Scientist: The target is a STAS/SEC14 domain-containing protein from Cytophagales.

Target sequence: MSKESLYKQSNVEVSYDTDNSAIYIYWKGFVMLDDFKDAMLKALDFYTEKKALHWIIDQTERQAVHPKVNEWVLEEFYPKLLDATQKDAKMAVIVPKDVFGRFSMKNQTEGLTKKFEEMIPYQYFQSFSEVVRWLS

Starting minibinder: MSEKEEKRRELEKKVEELKKEYHRVQREIIEYLLNNGGKSPPPESTIQEFRRVTEELFDVLEELKALN

Predicted complex (target, then binder):
Amino acid sequence: MSKESLYKQSNVEVSYDTDNSAIYIYWKGFVMLDDFKDAMLKALDFYTEKKALHWIIDQTERQAVHPKVNEWVLEEFYPKLLDATQKDAKMAVIVPKDVFGRFSMKNQTEGLTKKFEEMIPYQYFQSFSEVVRWLS
Amino acid sequence: MSEKEEKRRELEKKVEELKKEYHRVQREIIEYLLNNGGKSPPPESTIQEFRRVTEELFDVLEELKALN
């Protein structure tokens, strides 16, 4: 995996995946509201700066995100993402492997999935290898 | 010594208590899911408890961050 680290905090890392032309966002642990907002807005700036095509959201080590993230994503982030997203872009989400992680992700993202599916090919995967095949 | 430092210690203690509650509810959900083979969601009361503890934990974490 060839990634250039662009932004790193204790619970998030944003990278540019040169091989897949993707912004790669890795979440870890408990993600606070402002930390989530800052990371996502920076990721959007990097997407434009790097002329990235795809998005990869790695949630394999995520435990929880602030409950108000969904409202912010739908109201503030989604319009910006729609404006910046390249033609032919795809968004991949790598899910947690354990039963709790999958429950937690499903519980938090229920409304978001439908909105993203309306603007961009959006799919859940269990591994990075599956993502690479889908992006190719 | 300062009121701000005393408030910070109070919030840090509360974070540790809420993390323990979070993990207790997490274990309860895991046990339910494993025992039921994933056929149905956990009881609504358990889901609501998980949401409450999660929100309280994040509220305290945000308050702690704001003290800086």

All structures and binding effects here are model predictions, and experiments might show something different.

What does I30T+E62S do to the binder?

Colleague: Predicted binding is about the same, so the start remains the reference. In the binder's first helix, I30 rests against target F100, while T30 only grazes it and V99. In the second helix, S62 gives up E62's packing on target M32 and H66 and its hydrogen bond to the backbone of target L33. It also removes a negative charge near target D34, which may offset those losses.

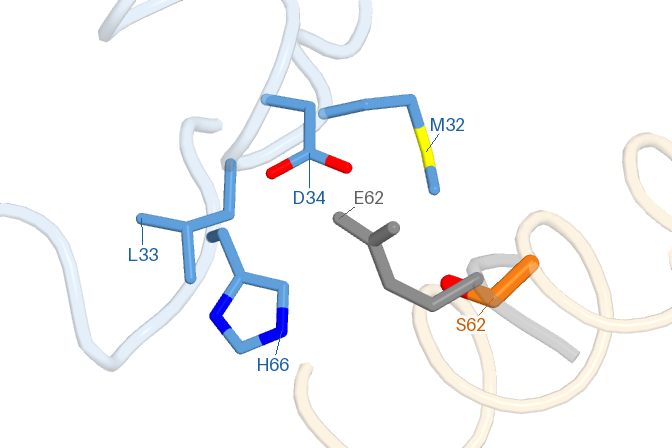
E62S beside target M32, L33, D34 and H66, with the old side chain gray, the new one orange and target residues blue. The close-ups each come from a single predicted structure, whose polar contacts are dashed; the description keeps to bonds found in a majority of the models.

Scientist: What about Y22L+I47V, one mutation in each helix?

Colleague: That design comes out behind in the prediction, with no reliable placement on the target. Binder Y22 lies against target F30 and F100 and hydrogen bonds to the Q63 backbone, while binder I47 touches target F103. Leucine lacks the ring and hydroxyl, and valine has less reach, so either could contribute.

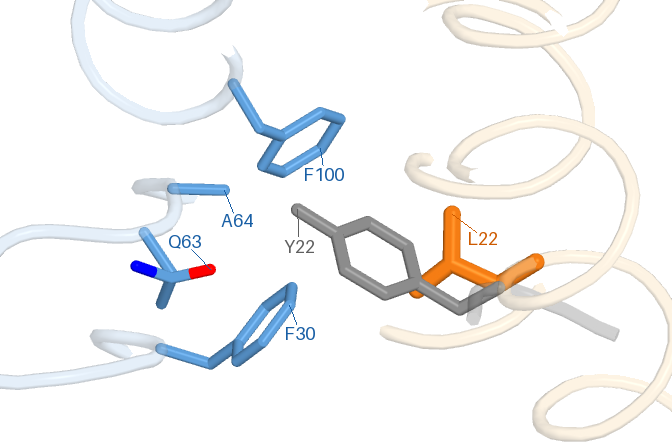
Y22L with target F30, Q63, A64 and F100.

Scientist: How does L33Q+L61A+E62Q fare?

Colleague: It is less likely to bind, by the model, and its pose is uncertain. In the reference, binder L33 covers target V99 and F103, and binder L61 sits on target M32. Making one leucine polar and trimming the other plausibly weakens both hydrophobic patches, though the effect of Q62 can't be separated out.

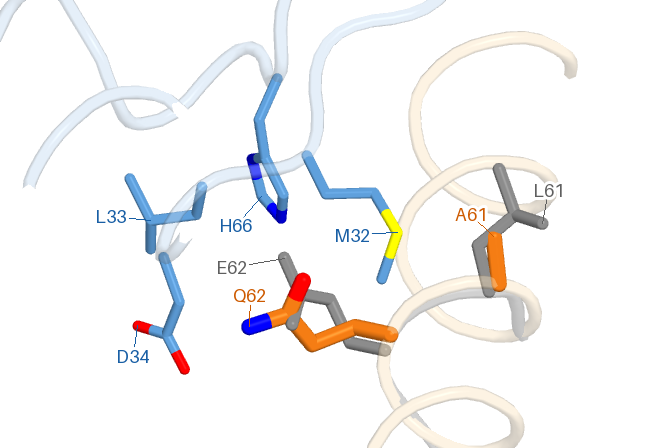
E62Q and L61A laid onto the earlier design's pose, near target M32, L33, D34 and H66.

Scientist: And L61H+E62N, side by side in the second helix?

Colleague: These are expected to hurt, and the model cannot place the binder with confidence. Both original residues touch target M32. Its greasy side chain probably suits leucine better than a polar histidine, but there are no dependable new contacts to check that against.

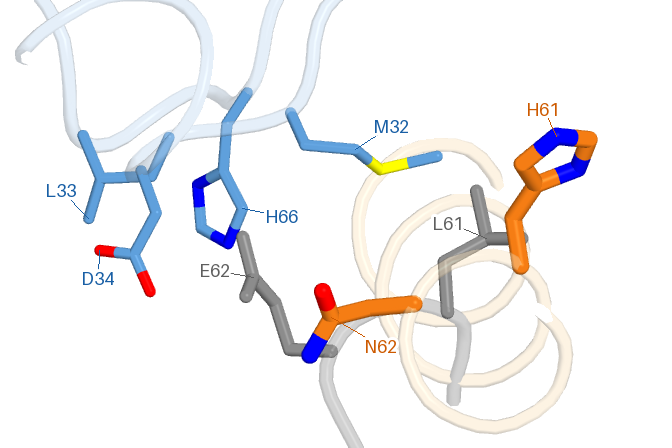
E62N and L61H near target M32, L33, D34 and H66.

Scientist: What happens with E62H+K65M?

Colleague: The modelled interaction gets weaker, again without a trustworthy pose. Binder K65 forms a salt bridge with target D35, which uncharged methionine cannot do. That is one plausible cost, alongside replacing E62 next to target M32 and H66.

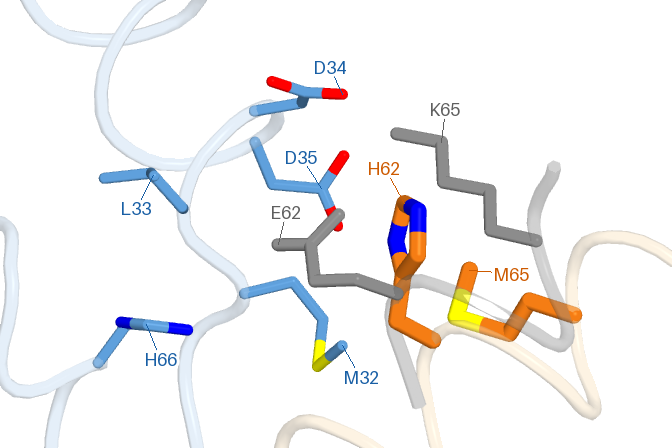
E62H and K65M with target M32, L33, D34, D35 and H66.

Scientist: What does Q26K+E62D give?

Colleague: A far better predicted binder, which becomes the reference. In the first helix, K26 keeps the contact Q26 has with target F100 and adds a hydrogen bond to Q63. The shorter D62 trades glutamate's contacts for a hydrogen bond to target H66, and no longer crowds the like-charged target D34. Binder K19 gains contact with target F30, and binder Y22 with Q63 and A64, although binder F50 leaves target F103 and binder R51 loses its hydrogen bond to N107. Better-matched polar groups may explain the gain, but neither mutation can take sole credit.

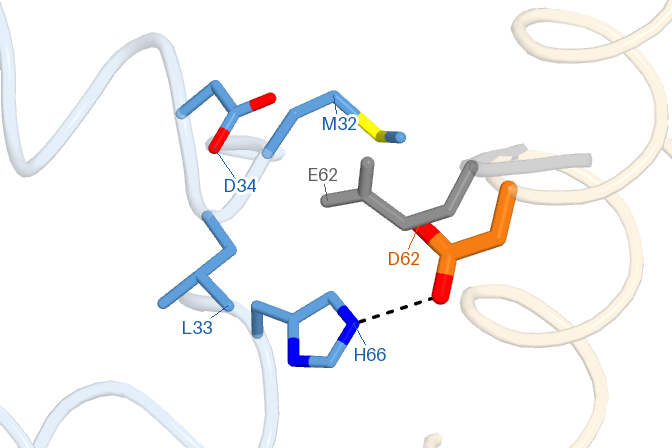
E62D with target M32, L33, D34 and H66.

Scientist: From that reference, what about Y22V+I47V?

Colleague: It falls far behind in the prediction, and no convincing pose emerges. Binder Y22 now lies against target F30, Q63 and A64 and bonds to the Q63 backbone, a reach that valine cannot match. Binder I47 only brushes target F103 in this reference, so losing the tyrosine seems the likelier cause.

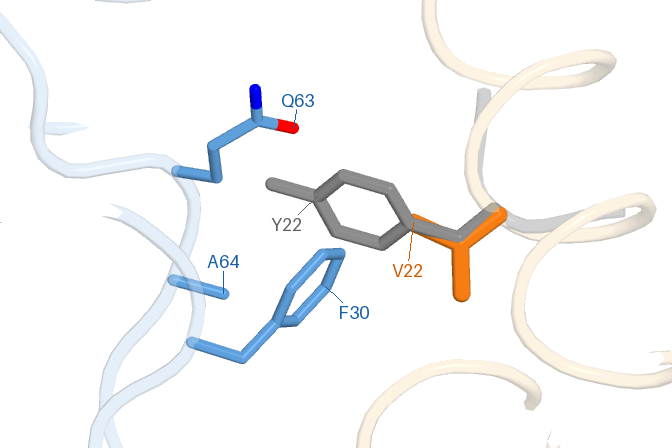
Y22V with target F30, Q63 and A64.

Scientist: How about G38V+K39D+K65R, with two mutations in the loop between the helices?

Colleague: The modelled interaction gets stronger, and all three are carried forward. Neither binder G38 nor K39 holds a steady contact beforehand. Now V38 nestles against target V99, R102 and F103, and D39 forms a salt bridge with target K106. Binder K65 pairs with target D34 in the previous reference, whereas R65 pairs with D35 and lies along M32, which binder F58 stops touching. Recruiting the loop probably helps, though the arginine may contribute too.

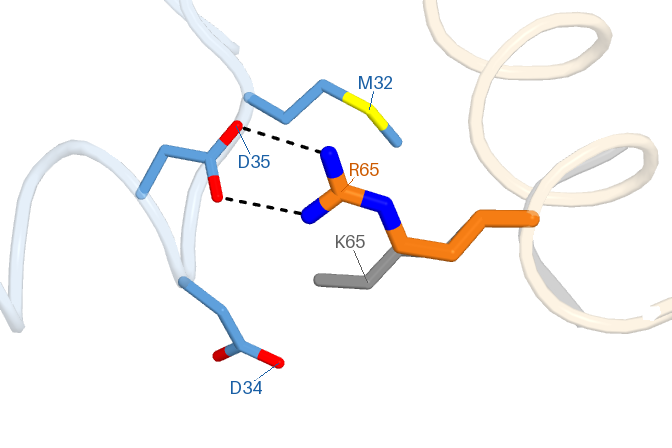
K65R with target M32, D34 and D35.

Scientist: What is the result of K19N+D39E+L57Q?

Colleague: It is a much poorer predicted binder. E39 preserves the salt bridge to target K106, so suspicion falls on the helices. N19 loses the contact K19 has with target F30, and Q57 still touches that ring but puts a polar amide where leucine was. Binder Y22 and H23 also lose packing on target Q63, and Y22 on A64. F30 seems to prefer more hydrocarbon around it.

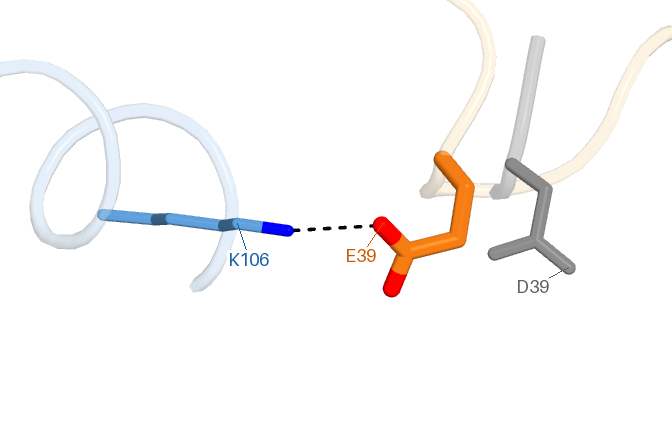
D39E with target K106.

Scientist: And H23F+L34I+D62K?

Colleague: That combination is expected to hurt considerably. In the first helix, F23 keeps histidine's contact with target Q63 and adds F30, but I34 scarcely reaches target V99, which binder L34 sits against. K62 loses the hydrogen bond to target H66 and only skims M32. Those losses may outweigh anything the new ring offers.

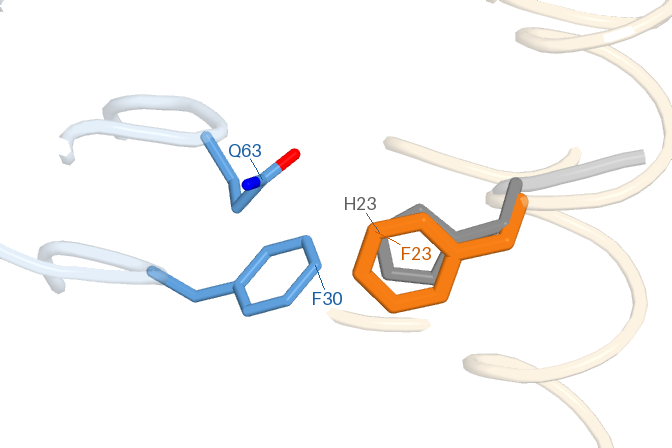
H23F with target F30 and Q63.

Scientist: What does the model make of L33K+F58L?

Colleague: The design is much less likely to bind, by the model. In the second helix, F58 spreads across target F30, V31 and the loop from A64 to P67. L58 picks up M32 but loses V31, A64 and P67. Binder K33 still touches target V99 and F103, but brings a charge to that hydrophobic surface. Contacts elsewhere shift toward target F100, F103 and N107 and away from F30 and Q63. Either mutation could be costly.

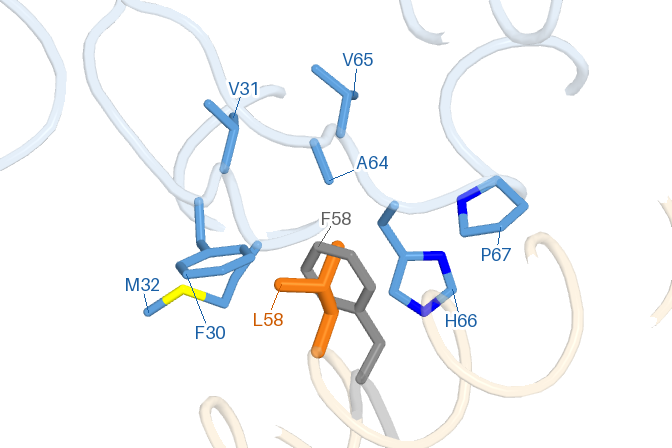
F58L with target F30, V31, M32, A64, V65, H66 and P67.

Scientist: What about Y22V+K26R+R65Y?

Colleague: Predicted binding weakens sharply, and the binder's placement becomes unreliable. Binder Y22 and K26 both hydrogen bond to target Q63 in the reference, and R65 pairs with target D35. Valine cannot supply the tyrosine's bond and Y65 cannot form a salt bridge. Whether arginine could stand in for K26 remains open.

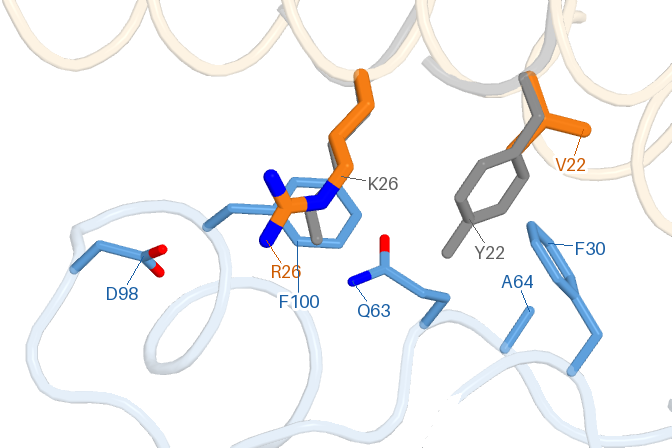
K26R and Y22V with target F30, Q63, A64, D98 and F100.

Scientist: How does H23F+T54I compare?

Colleague: It comes out ahead in the prediction and becomes the reference. Binder F23 again touches both target F30 and Q63. In the second helix, I54 settles against target A64, which threonine hardly reaches. Binder Y22 leaves A64 but gains another hydrogen bond to Q63, and binder F58 regains target M32. Fuller hydrophobic coverage is a reasonable explanation. It also suggests that L34I or D62K caused the earlier setback with H23F, though F23 never appears as a lone mutation.

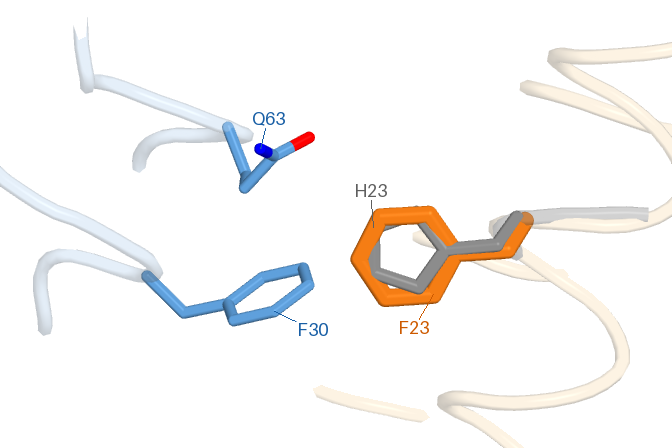
H23F with target F30 and Q63.

Scientist: What follows from Y22K+D39I?

Colleague: The modelled interaction gets much weaker. K22 still touches target F30 and bonds to the Q63 backbone, but loses tyrosine's packing and additional hydrogen bond with Q63. Binder F23 loses both its contacts, and K26 its hydrogen bond. I39 makes no lasting contact, but D39 is only marginally touching target K106 in this reference. That points to Y22, whose ring may keep its neighbours in position.

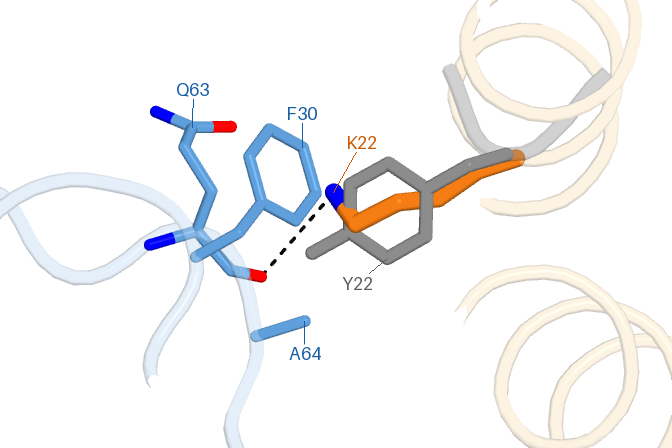
Y22K with target F30, Q63 and A64.

Scientist: And F23L+P42A+R65N?

Colleague: This is a poorer predicted binder. A42 in the loop still touches target F103, as proline does. L23, however, holds neither target F30 nor Q63, and N65 loses arginine's packing on target M32 and salt bridge with D35. Both replacements may simply lack the reach.

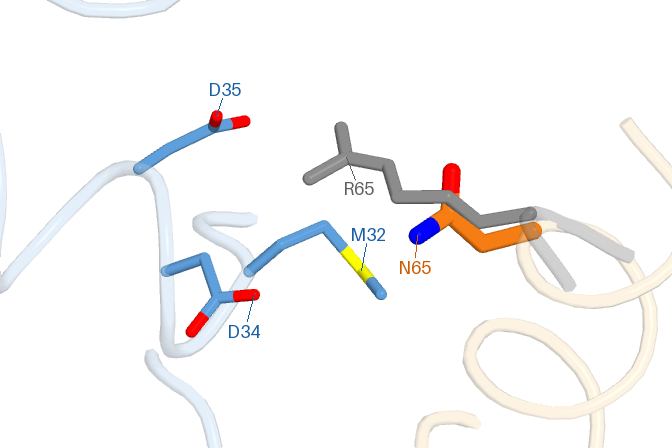
R65N with target M32, D34 and D35.

Scientist: What does K19R+F23E+R65L do?

Colleague: It lands well behind in the prediction. R19 keeps the contact with target F30, but E23 leaves that ring and only grazes Q63. L65 cannot pair with target D35 and hardly meets M32. Binder Y22 and K26 each lose a hydrogen bond to target Q63, and binder E55 comes off P67. This fits a preference for an aromatic residue at 23 and a positive charge at 65, though they change together here.

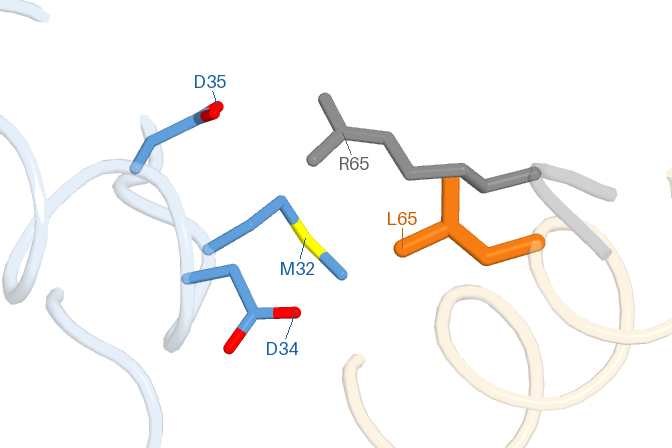
R65L with target M32, D34 and D35.

Scientist: What about K26I+I47V?

Colleague: The pair is expected to hurt a great deal. I26 still rests on target F100 but has no amino group to bond with Q63. Binder I47 sits against target F103 in this reference, and the shorter valine loses that contact. Both losses could matter.

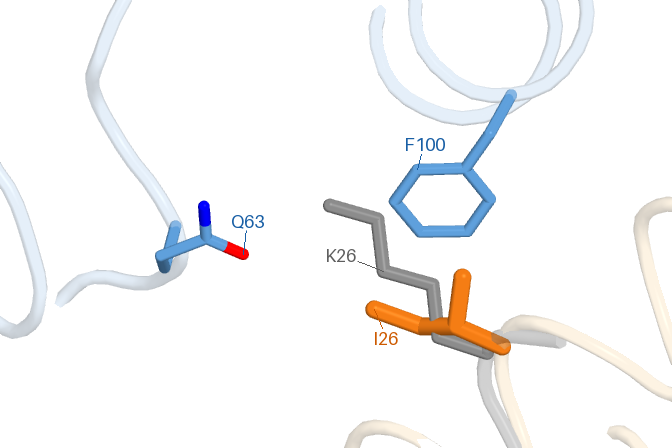
K26I with target Q63 and F100.

Scientist: How does I47L+F58R turn out?

Colleague: It is far less likely to bind, by the model, and has no dependable pose. Binder F58 fits into a largely hydrophobic site formed by target F30 to M32 and A64 to P67, where a charged arginine is probably hard to accommodate. L47 changes the shape facing target F103 and may add to the cost.

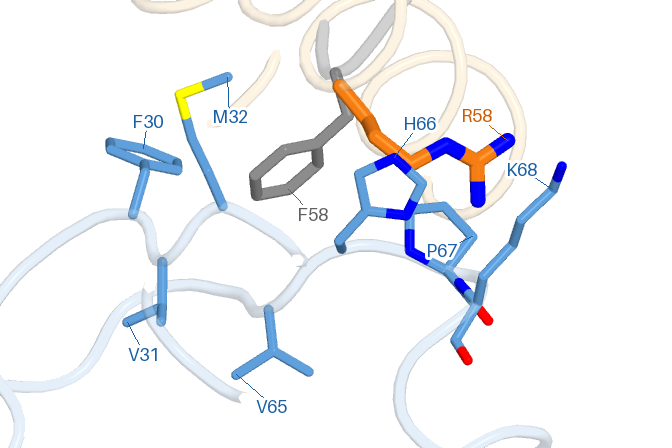
F58R laid onto the earlier design's pose, with target F30, V31, M32, V65, H66, P67 and K68.

Scientist: Which design is best overall?

Colleague: The one carrying H23F+Q26K+G38V+K39D+T54I+E62D+K65R. It is a far better predicted binder than the start, and the model is confident in its interface.

Final sequence: MSEKEEKRRELEKKVEELKKEYFRVKREIIEYLLNNGVDSPPPESTIQEFRRVIEELFDVLDELRALN

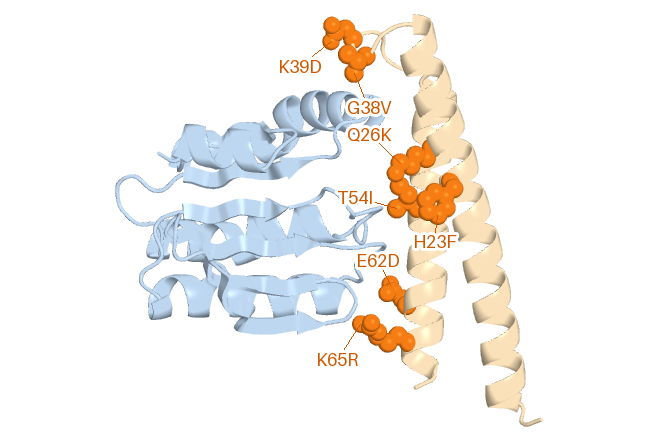
The final complex, with the target pale blue, the binder pale orange and side chains that differ from the start as orange spheres.

Scientist: So what does this target want from a binder?

Colleague: The predictions favor covering two hydrophobic patches, with well-placed polar groups at their edges. Around target F30, M32 and the Q63 to P67 loop, they favor aromatic residues at binder positions 22, 23 and 58, supported by I54, L57, L61 and the long side chain of K19. On target V99, F100 and F103, they favor nonpolar side chains such as binder I29, L33, L34, V38, I47 and F50.

The favored polar partners are binder Y22 and K26 for target Q63, a short acid at binder 62 for target H66, and a long, positive side chain at binder 65 for target D35. Binder D39's pairing with target K106 fades in the best design, so it looks less central.

The predictions argue against replacing binder Y22 or F58, shortening I47, making the interface leucines polar, or removing the charge at 65. Since every design changes several residues at once, these preferences are inferred from combinations.